# Designing a minibinder against a carrier domain from Acetobacteraceae

Let's begin with a methionine. It sits on a helix of our target, a carrier domain-containing protein from Acetobacteraceae, and offers a flexible, greasy side chain amid a largely acidic surface. Facing it is an 83-residue minibinder. Every structure and binding outcome you will meet here is computed, and none is measured.

Here is the target: MRPSLSAIASIIRHMLCDGSLAITADTQFADLPGWDDMDLMRIVDEAECHFDVQFNLTEFDRLATVGDLLLAAVSKQVLAAA

And here is the starting binder: PRDEILAEAEAFVATVDPDESPESIRKRGLFIALVKSRARVFAEMRAEGLDPDKDRKERARRLEEQSKTMLAFIRALVPAKLQ

Structure prediction before any mutation:
Amino acid sequence: MRPSLSAIASIIRHMLCDGSLAITADTQFADLPGWDDMDLMRIVDEAECHFDVQFNLTEFDRLATVGDLLLAAVSKQVLAAA
Amino acid sequence: PRDEILAEAEAFVATVDPDESPESIRKRGLFIALVKSRARVFAEMRAEGLDPDKDRKERARRLEEQSKTMLAFIRALVPAKLQ
Repeated sequence: MRPSLSAIASIIRHMLCDGSLAITADTQFADLPGWDDMDLMRIVDEAECHFDVQFNLTEFDRLATVGDLLLAAVSKQVLAAA
Repeated sequence: PRDEILAEAEAFVATVDPDESPESIRKRGLFIALVKSRARVFAEMRAEGLDPDKDRKERARRLEEQSKTMLAFIRALVPAKLQ
């Protein structure tokens, strides 16, 4: 699967049970309603499975916004293709 | 799997440096809980004839249970390590 903002937004909306969430690349995970660290784990697990990538600790540590997750997933797939 | 999860939590806490910031411990702990729990959940599901890539609801349920357990052990063990 190719990473996209819409794919990541769908994962987040489904996980938080809120299909109306406004999500952009600048959306911070910590600003999402009811967000906690377990939500980050859930989103990362789903994204890794959906995009067939695995993040290392450095990449995980840098995830603060939805755009960070998108760029990390894109970067991992580009490196795998190279 | 509770004994294995405890052992993994103990192994993580053994890596904690008394000078390490609480934020670093929290983030590394979360990452290790994800990695270890996901590996165990995948192995358990495959042993039962399930496909963790297709049974996403079951994978998510198992992952949440095991990672919460591991994080609870880590939270309980870290204070003693820092004493």

That methionine is the target's Met41. Around it lie the nonpolar Met38, Val44, Leu57 and Phe60, the acidic Asp37, Asp45, Glu46 and Glu48, and the basic Arg42. The binder meets them with its second helix, including positions 26 to 38, and its third, including positions 56 to 71. We build each variant on the running best, initially the starting design, and judge it against that.

## L34R

All told, the L34R variant is predicted to bind more weakly. The binder's Leu34, on helix 2, rests against the target's Met41 and Val44. Arginine keeps Val44 and pairs with Glu48, but gives up Met41, while the binder's Arg38 loses its own bridge to Glu48. The new charge seems merely to displace an existing one, so we keep leucine.

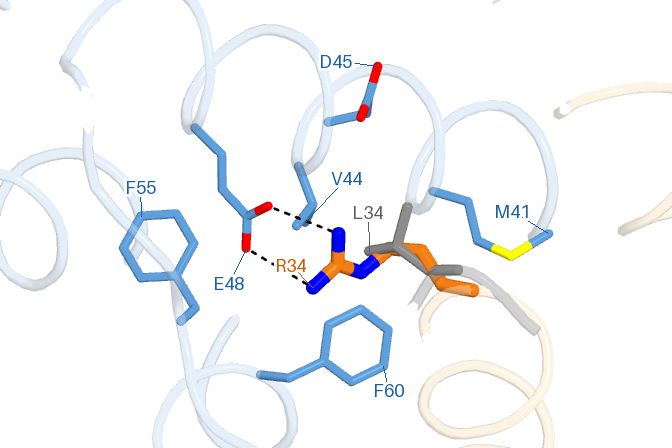
L34R near the target's Met41, Val44 and Glu48, with the old side chain gray, the new one orange and target residues blue. Each close-up shows one of several predicted models, with close polar atoms joined by dashes; the description keeps to bonds found in a majority of the models.

## F31H

For F31H, the predicted verdict is an improved binder. The binder's Phe31, on helix 2, lies against the target's Asn56, Leu57 and Phe60. Histidine preserves that packing and adds a hydrogen bond to the backbone of Phe55, in a target loop. A ring with polar nitrogens plausibly suits this partly polar spot. The binder's Arg38 also gains packing and a backbone hydrogen bond at the target's Asp45. We carry F31H forward.

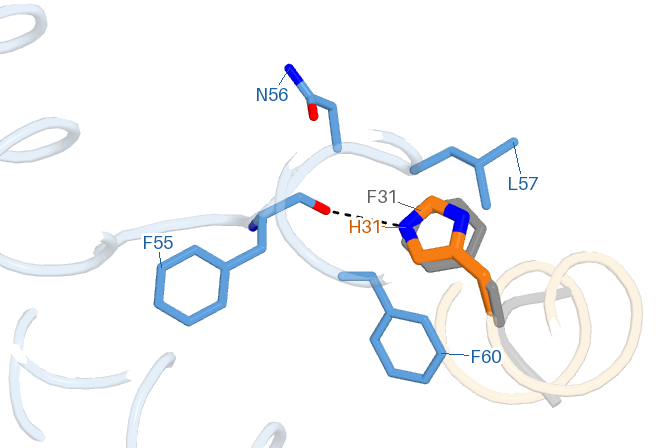
F31H beside the target's Phe55, Asn56, Leu57 and Phe60.

## D53E and L63E

The binder with D53E and L63E should bind far less avidly than the running best. Beforehand, its loop residue Asp53 touches the target's Cys49, and Leu63 on helix 3 leans on the target's Asp45. Afterwards, the model cannot place the binder reliably. A carboxylate beside Asp45 would probably be repelled, though we cannot separate the replacements.

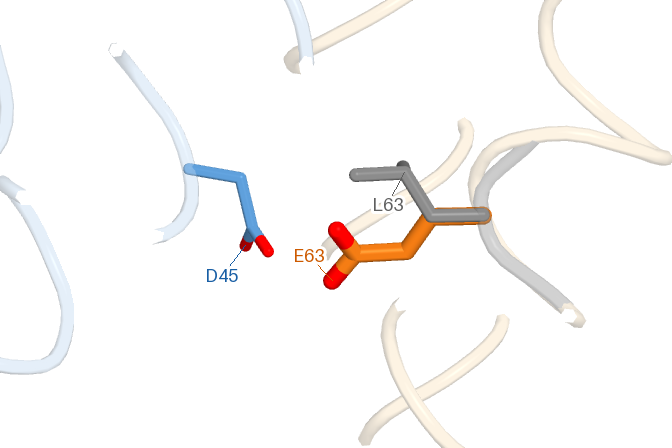
L63E beside the target's Asp45, with the variant laid onto the earlier design's pose.

## R26A and K68R

The computed binding call for R26A with K68R is a large loss. On helix 2, the binder's Arg26 forms a salt bridge with the target's Asp37, whereas alanine makes no lasting contact. On helix 3, lysine and arginine at 68 both touch the target's Met38. I suspect the missing bridge, but neither replacement is tested alone.

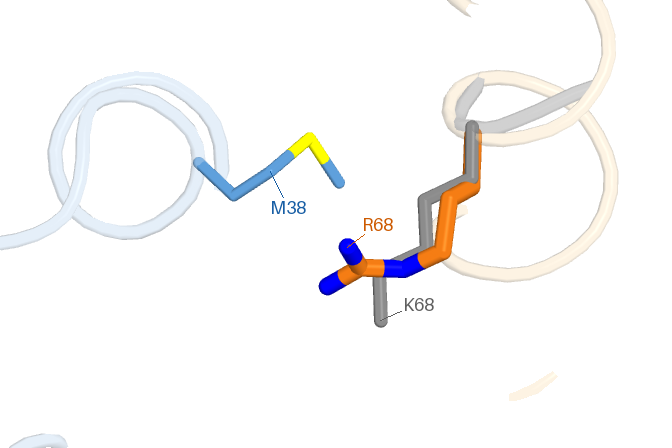
K68R next to the target's Met38.

## L30V

The interface after L30V is predicted to be much less stable. The binder's Leu30, on helix 2, nestles against the target's Asp37, Met41 and Phe60, and so does valine, so those contacts don't explain the drop. Perhaps the shorter side chain, branched close to the backbone, fills the space poorly and suits the helix less.

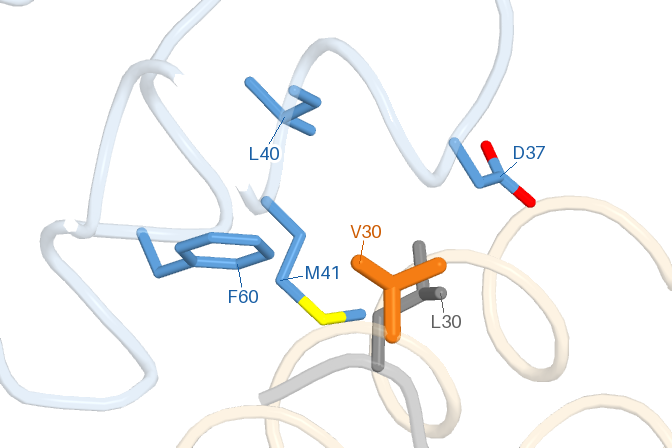
L30V among the target's Asp37, Leu40, Met41 and Phe60.

## A33E and R38H

A33E with R38H yields a binder expected to grip far less firmly than the running best. Both sit on helix 2, where Ala33 only grazes the target's Met41 and Arg38 bridges to Asp45 and Glu48. The variant has no dependable docked arrangement. Histidine is shorter and mostly neutral, and glutamate brings negative charge toward an acidic surface, so either could contribute.

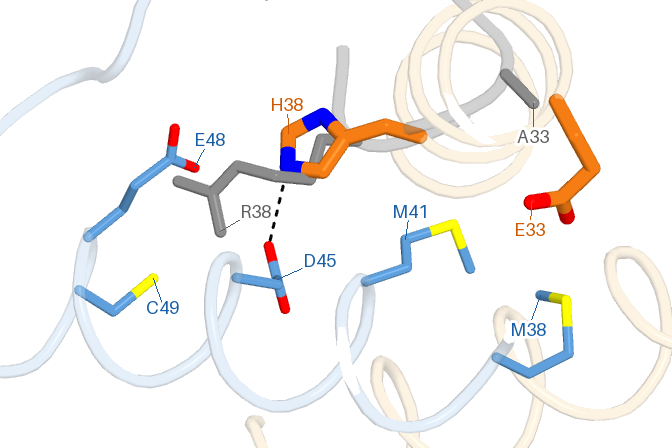
R38H and A33E with the target's Met41, Asp45 and Glu48.

## S67R

All told, the S67R variant binds more weakly in the model. The binder's Ser67, on helix 3, touches the target's Met41. Arginine keeps that contact and reaches Asp45, but the binder's Arg59 loses its bridge to that aspartate, and Arg38 loses its packing and hydrogen bond there. As with L34R, the newcomer appears to compete for an acid that already has partners.

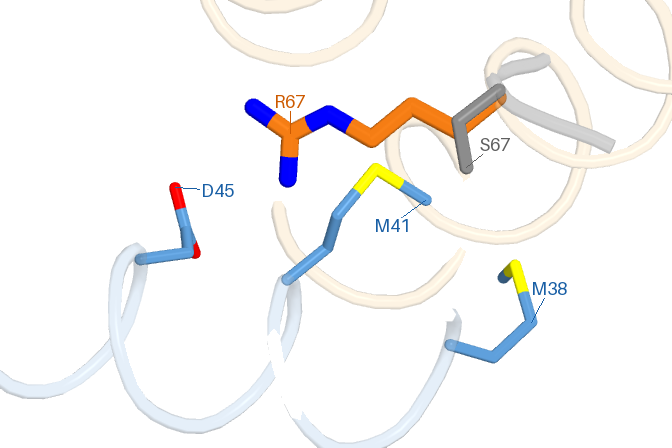
S67R near the target's Met38, Met41 and Asp45.

## E64D

The computed verdict on E64D is an impaired binder. The binder's Glu64, on helix 3, pairs with the target's Arg42 and brushes Met38. Aspartate, one carbon shorter, keeps the salt bridge but no longer reaches the methionine, which may account for the cost. The F31H design remains our running best.

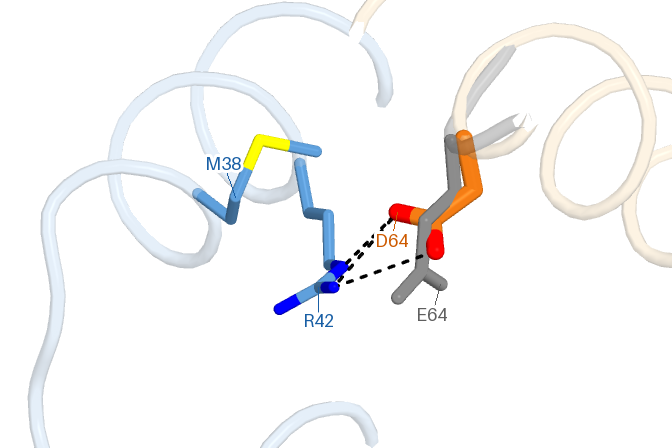
E64D beside the target's Met38 and Arg42.

## L71M

The binder with L71M is expected to bind far less avidly than the running best. Its Leu71, on helix 3, only skims the target's Met38 and Met41, and methionine settles onto Met38. Meanwhile, the binder's Glu64 loses Met38, and Arg38 loses its packing and hydrogen bond at Asp45. The new side chain may disturb its neighbors, though the size of the drop is hard to explain.

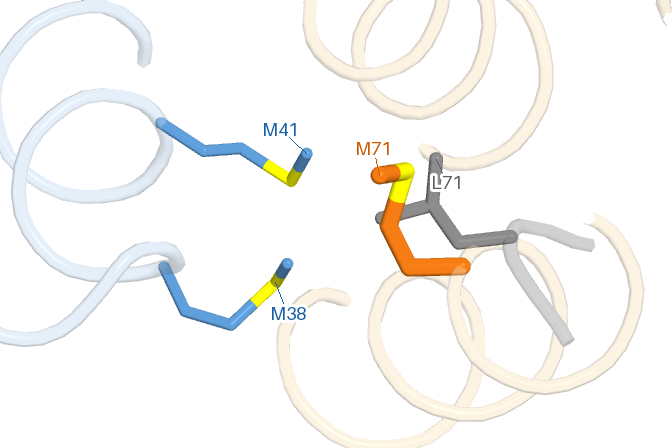
L71M with the target's Met38 and Met41.

## R28E

The predicted binding call for R28E is a loss. On helix 2, the binder's Arg28 lies against the target's Leu57, as does glutamate. With that contact unchanged, I would look to overall charge: swapping a positive residue for a negative one probably makes the binder a poorer match for this acidic surface.

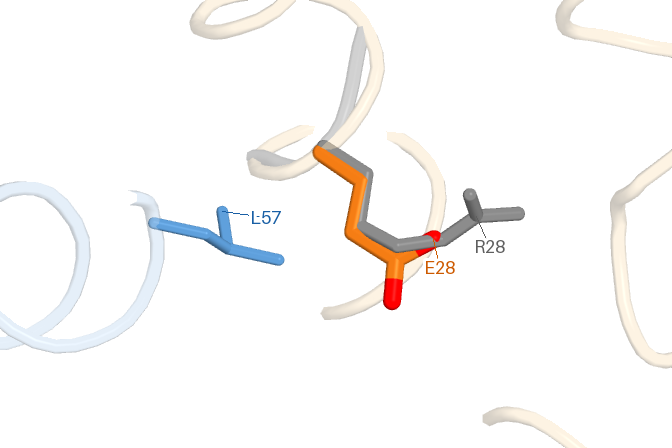
R28E against the target's Leu57.

## R38K and E64D

The modelled interface after R38K and E64D is plausibly more stable. On helix 2, Lys38 does everything arginine did, bridging to the target's Asp45 and Glu48, packing against Asp45 and hydrogen bonding to its backbone. On helix 3, Asp64 again keeps the target's Arg42 and lets go of Met38.

Remember that E64D alone is a predicted loss, so the comparison points to lysine as the source of the gain, although the contacts don't show why. Both replacements enter the running best.

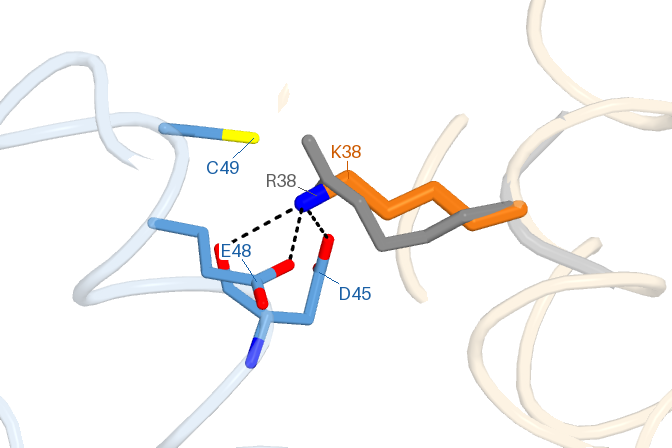
R38K with the target's Asp45, Glu48 and Cys49.

## K38H

K38H yields a binder predicted to grip far less firmly than the running best. The binder's Lys38 engages the target's Asp45 and Glu48, and with histidine there the model finds no convincing complex. This time histidine is the only change, which suggests that the position needs the reach and positive charge that lysine and arginine share.

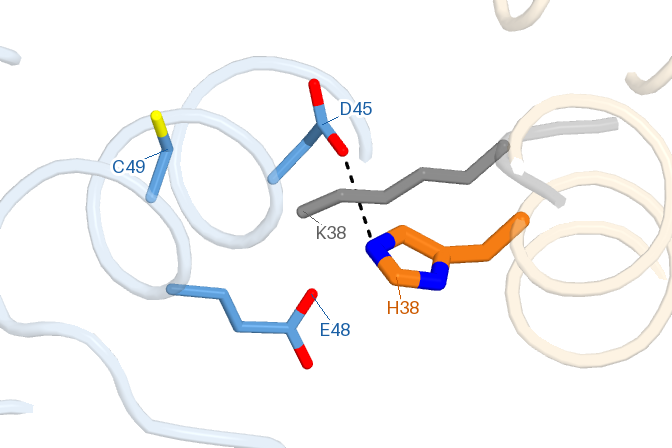
K38H facing the target's Asp45, Glu48 and Cys49.

## H31R and S67A

All told, the variant with H31R and S67A is computed to bind much more weakly. Arginine at binder position 31 keeps the target's Leu57 and Phe60 and bridges to Asp61, but abandons Asn56 and the Phe55 backbone. The binder's neighboring Lys27, Arg28 and Leu30 also lose contacts. Alanine at 67 keeps the target's Met41 and adds Met38. The disruption along helix 2 makes arginine the likelier cause, but the effects are entangled.

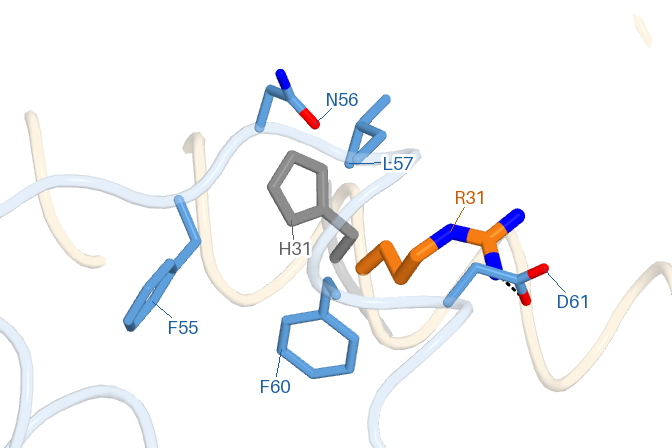
H31R among the target's Phe55, Asn56, Leu57, Phe60 and Asp61.

## K27R

For K27R, the model's verdict is a roughly equivalent binder. The binder's Lys27, on helix 2, hydrogen bonds to the backbone of the target's Asp61. Arginine bonds instead to the backbone of the target's Leu63, and lies against Phe60 and Asp61. Either long, positive side chain seems to serve, and lysine stays.

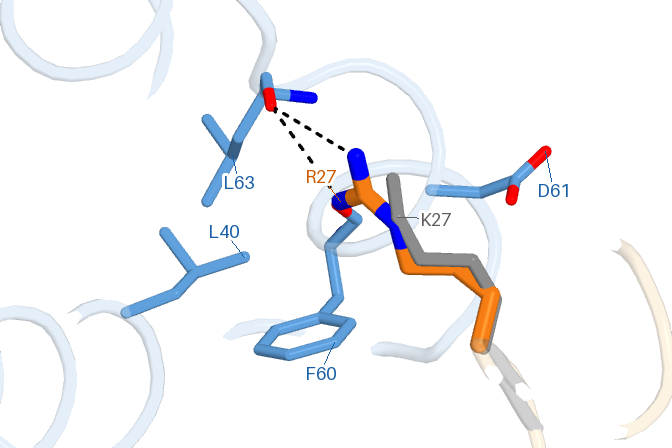
K27R near the target's Phe60, Asp61 and Leu63.

## L63Q and S67E

The binder with L63Q and S67E should bind much less avidly than the running best. On helix 3, its Leu63 and Ser67 touch the target's Asp45 and Met41 respectively, and the variant has no trustworthy placement. We remove a nonpolar side chain and add an acid near Asp45, and either might be responsible.

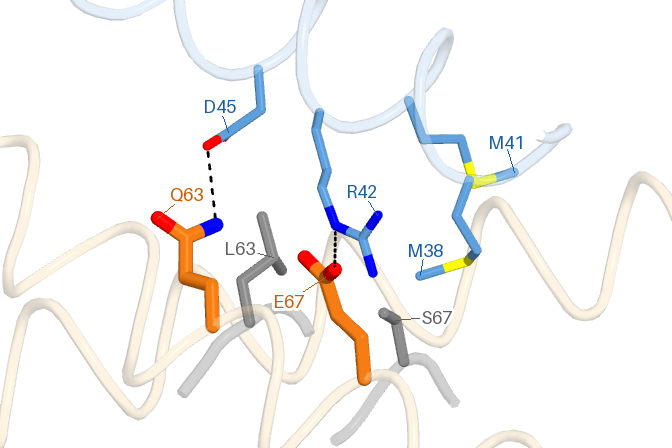
S67E and L63Q opposite the target's Met38, Met41, Arg42 and Asp45.

## K27E

The binding call for K27E is a large predicted loss. The binder's Lys27 donates a hydrogen bond to the backbone of the target's Asp61, and with glutamate the docking becomes uncertain. A carboxylate cannot donate that bond and would probably be repelled by the aspartate. That reading also fits the tolerance for arginine here.

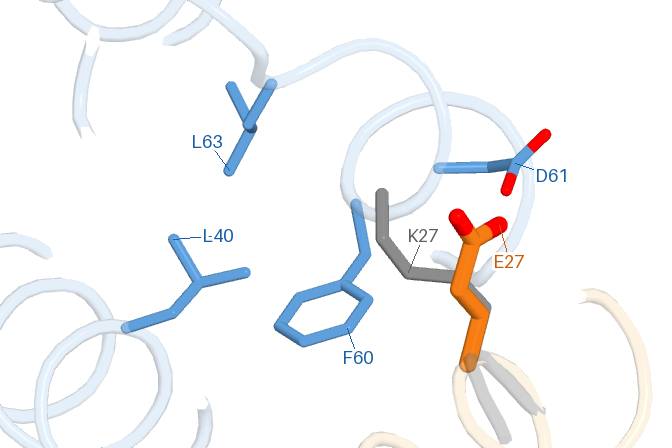
K27E near the target's Phe60, Asp61 and Leu63, with the variant laid onto the earlier design's pose.

## L34M and L63W

The interface after L34M and L63W is computed to be far less stable. The binder's Met34 keeps the target's Met41 and Val44 and adds Phe60, while Trp63 keeps Asp45 and adds Met41. But the binder's Lys38 loses its packing and hydrogen bond at Asp45, and Arg59 loses its bridge to Glu46. Tryptophan's bulk may crowd these charged residues, though we cannot apportion the effect.

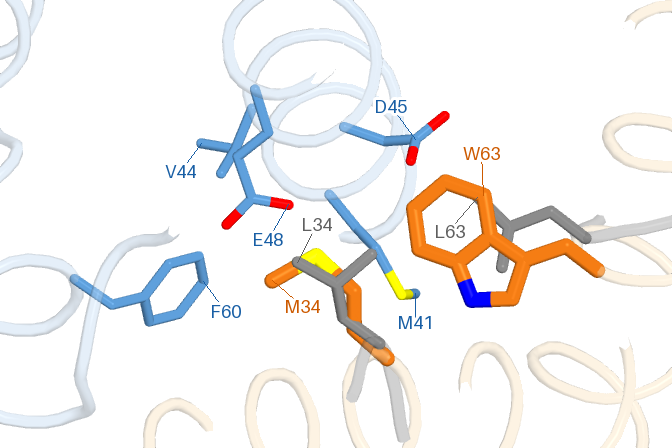
L34M and L63W with the target's Met41, Val44, Asp45 and Phe60.

## L30M and R56L

L30M with R56L yields a binder expected to grip about as firmly as the running best. At binder position 30, methionine retains leucine's contacts with the target's Asp37 and Phe60 and adds Leu40 and Met41. On helix 3, replacing Arg56 with leucine removes a salt bridge to the target's Glu46. The effects may cancel, or both may be small. We adopt neither.

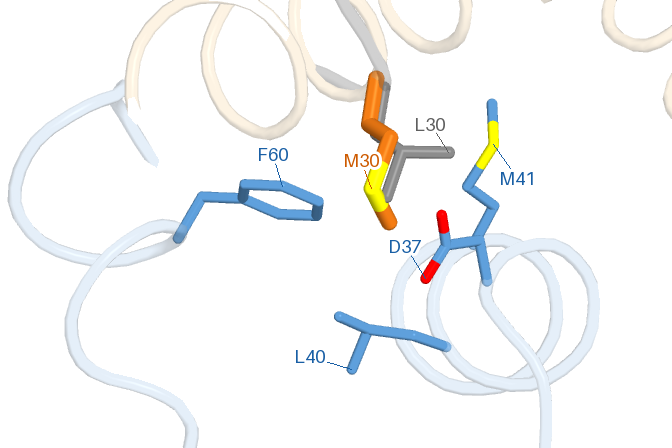
L30M among the target's Asp37, Leu40, Met41 and Phe60.

## S67V

All told, the S67V variant is predicted to bind more strongly. Where the binder's serine touches only the target's Met41, valine meets both Met38 and Met41. The binder's Lys27 also gains contact with Phe60, and Leu30 with Leu40. A compact nonpolar side chain plausibly suits these methionines better than a hydroxyl or a charge. Alanine reaches them too, but its pairing with H31R obscures its effect. We keep S67V.

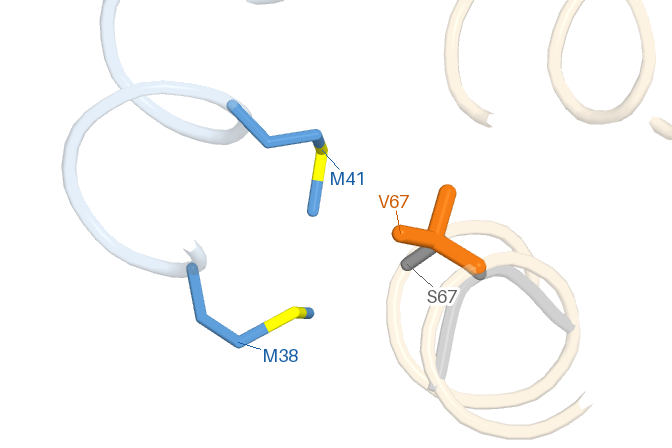
S67V against the target's Met38 and Met41.

## F31H, R38K, E64D and S67V together

This brings us to the overall best design, which is predicted to bind far better than the start, with a confidently modelled interface.

Its sequence is: PRDEILAEAEAFVATVDPDESPESIRKRGLHIALVKSKARVFAEMRAEGLDPDKDRKERARRLDEQVKTMLAFIRALVPAKLQ

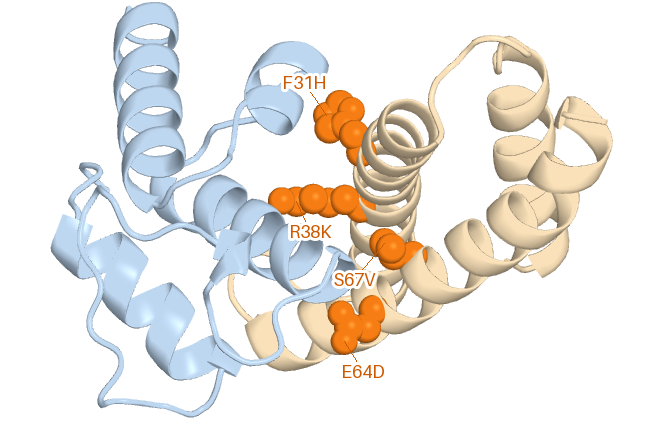
The whole final complex, with the target pale blue, the binder pale orange and side chains that differ from the start as orange spheres.

## What this target wants

The predictions favor a nonpolar center with well-placed charges around it. Binder positions 30, 34, 63 and 67 cover the patch around the target's Met38, Met41, Val44 and Phe60, with leucine at the first three and valine at 67. At 31, they favor histidine, which combines ring packing with a hydrogen bond to the target's Phe55 backbone.

Around that center, they favor a long positive side chain at binder position 38, preferably lysine, for the target's Asp45 and Glu48, and lysine or arginine at 27. The binder's Arg26, Arg56 and Arg59 pair with other target acids, though none is tested alone. An acid at 64 meets the target's Arg42, with no evidence that aspartate beats glutamate.

The predictions disfavor glutamate at binder positions 27 and 28, valine at 30, histidine at 38, methionine at 71, and arginine at 34 or 67. Every variant that replaces the binder's Leu63 also fares much worse, though always with a second change. Above all, they suggest that whenever you add a contact, you should check what its neighbors give up.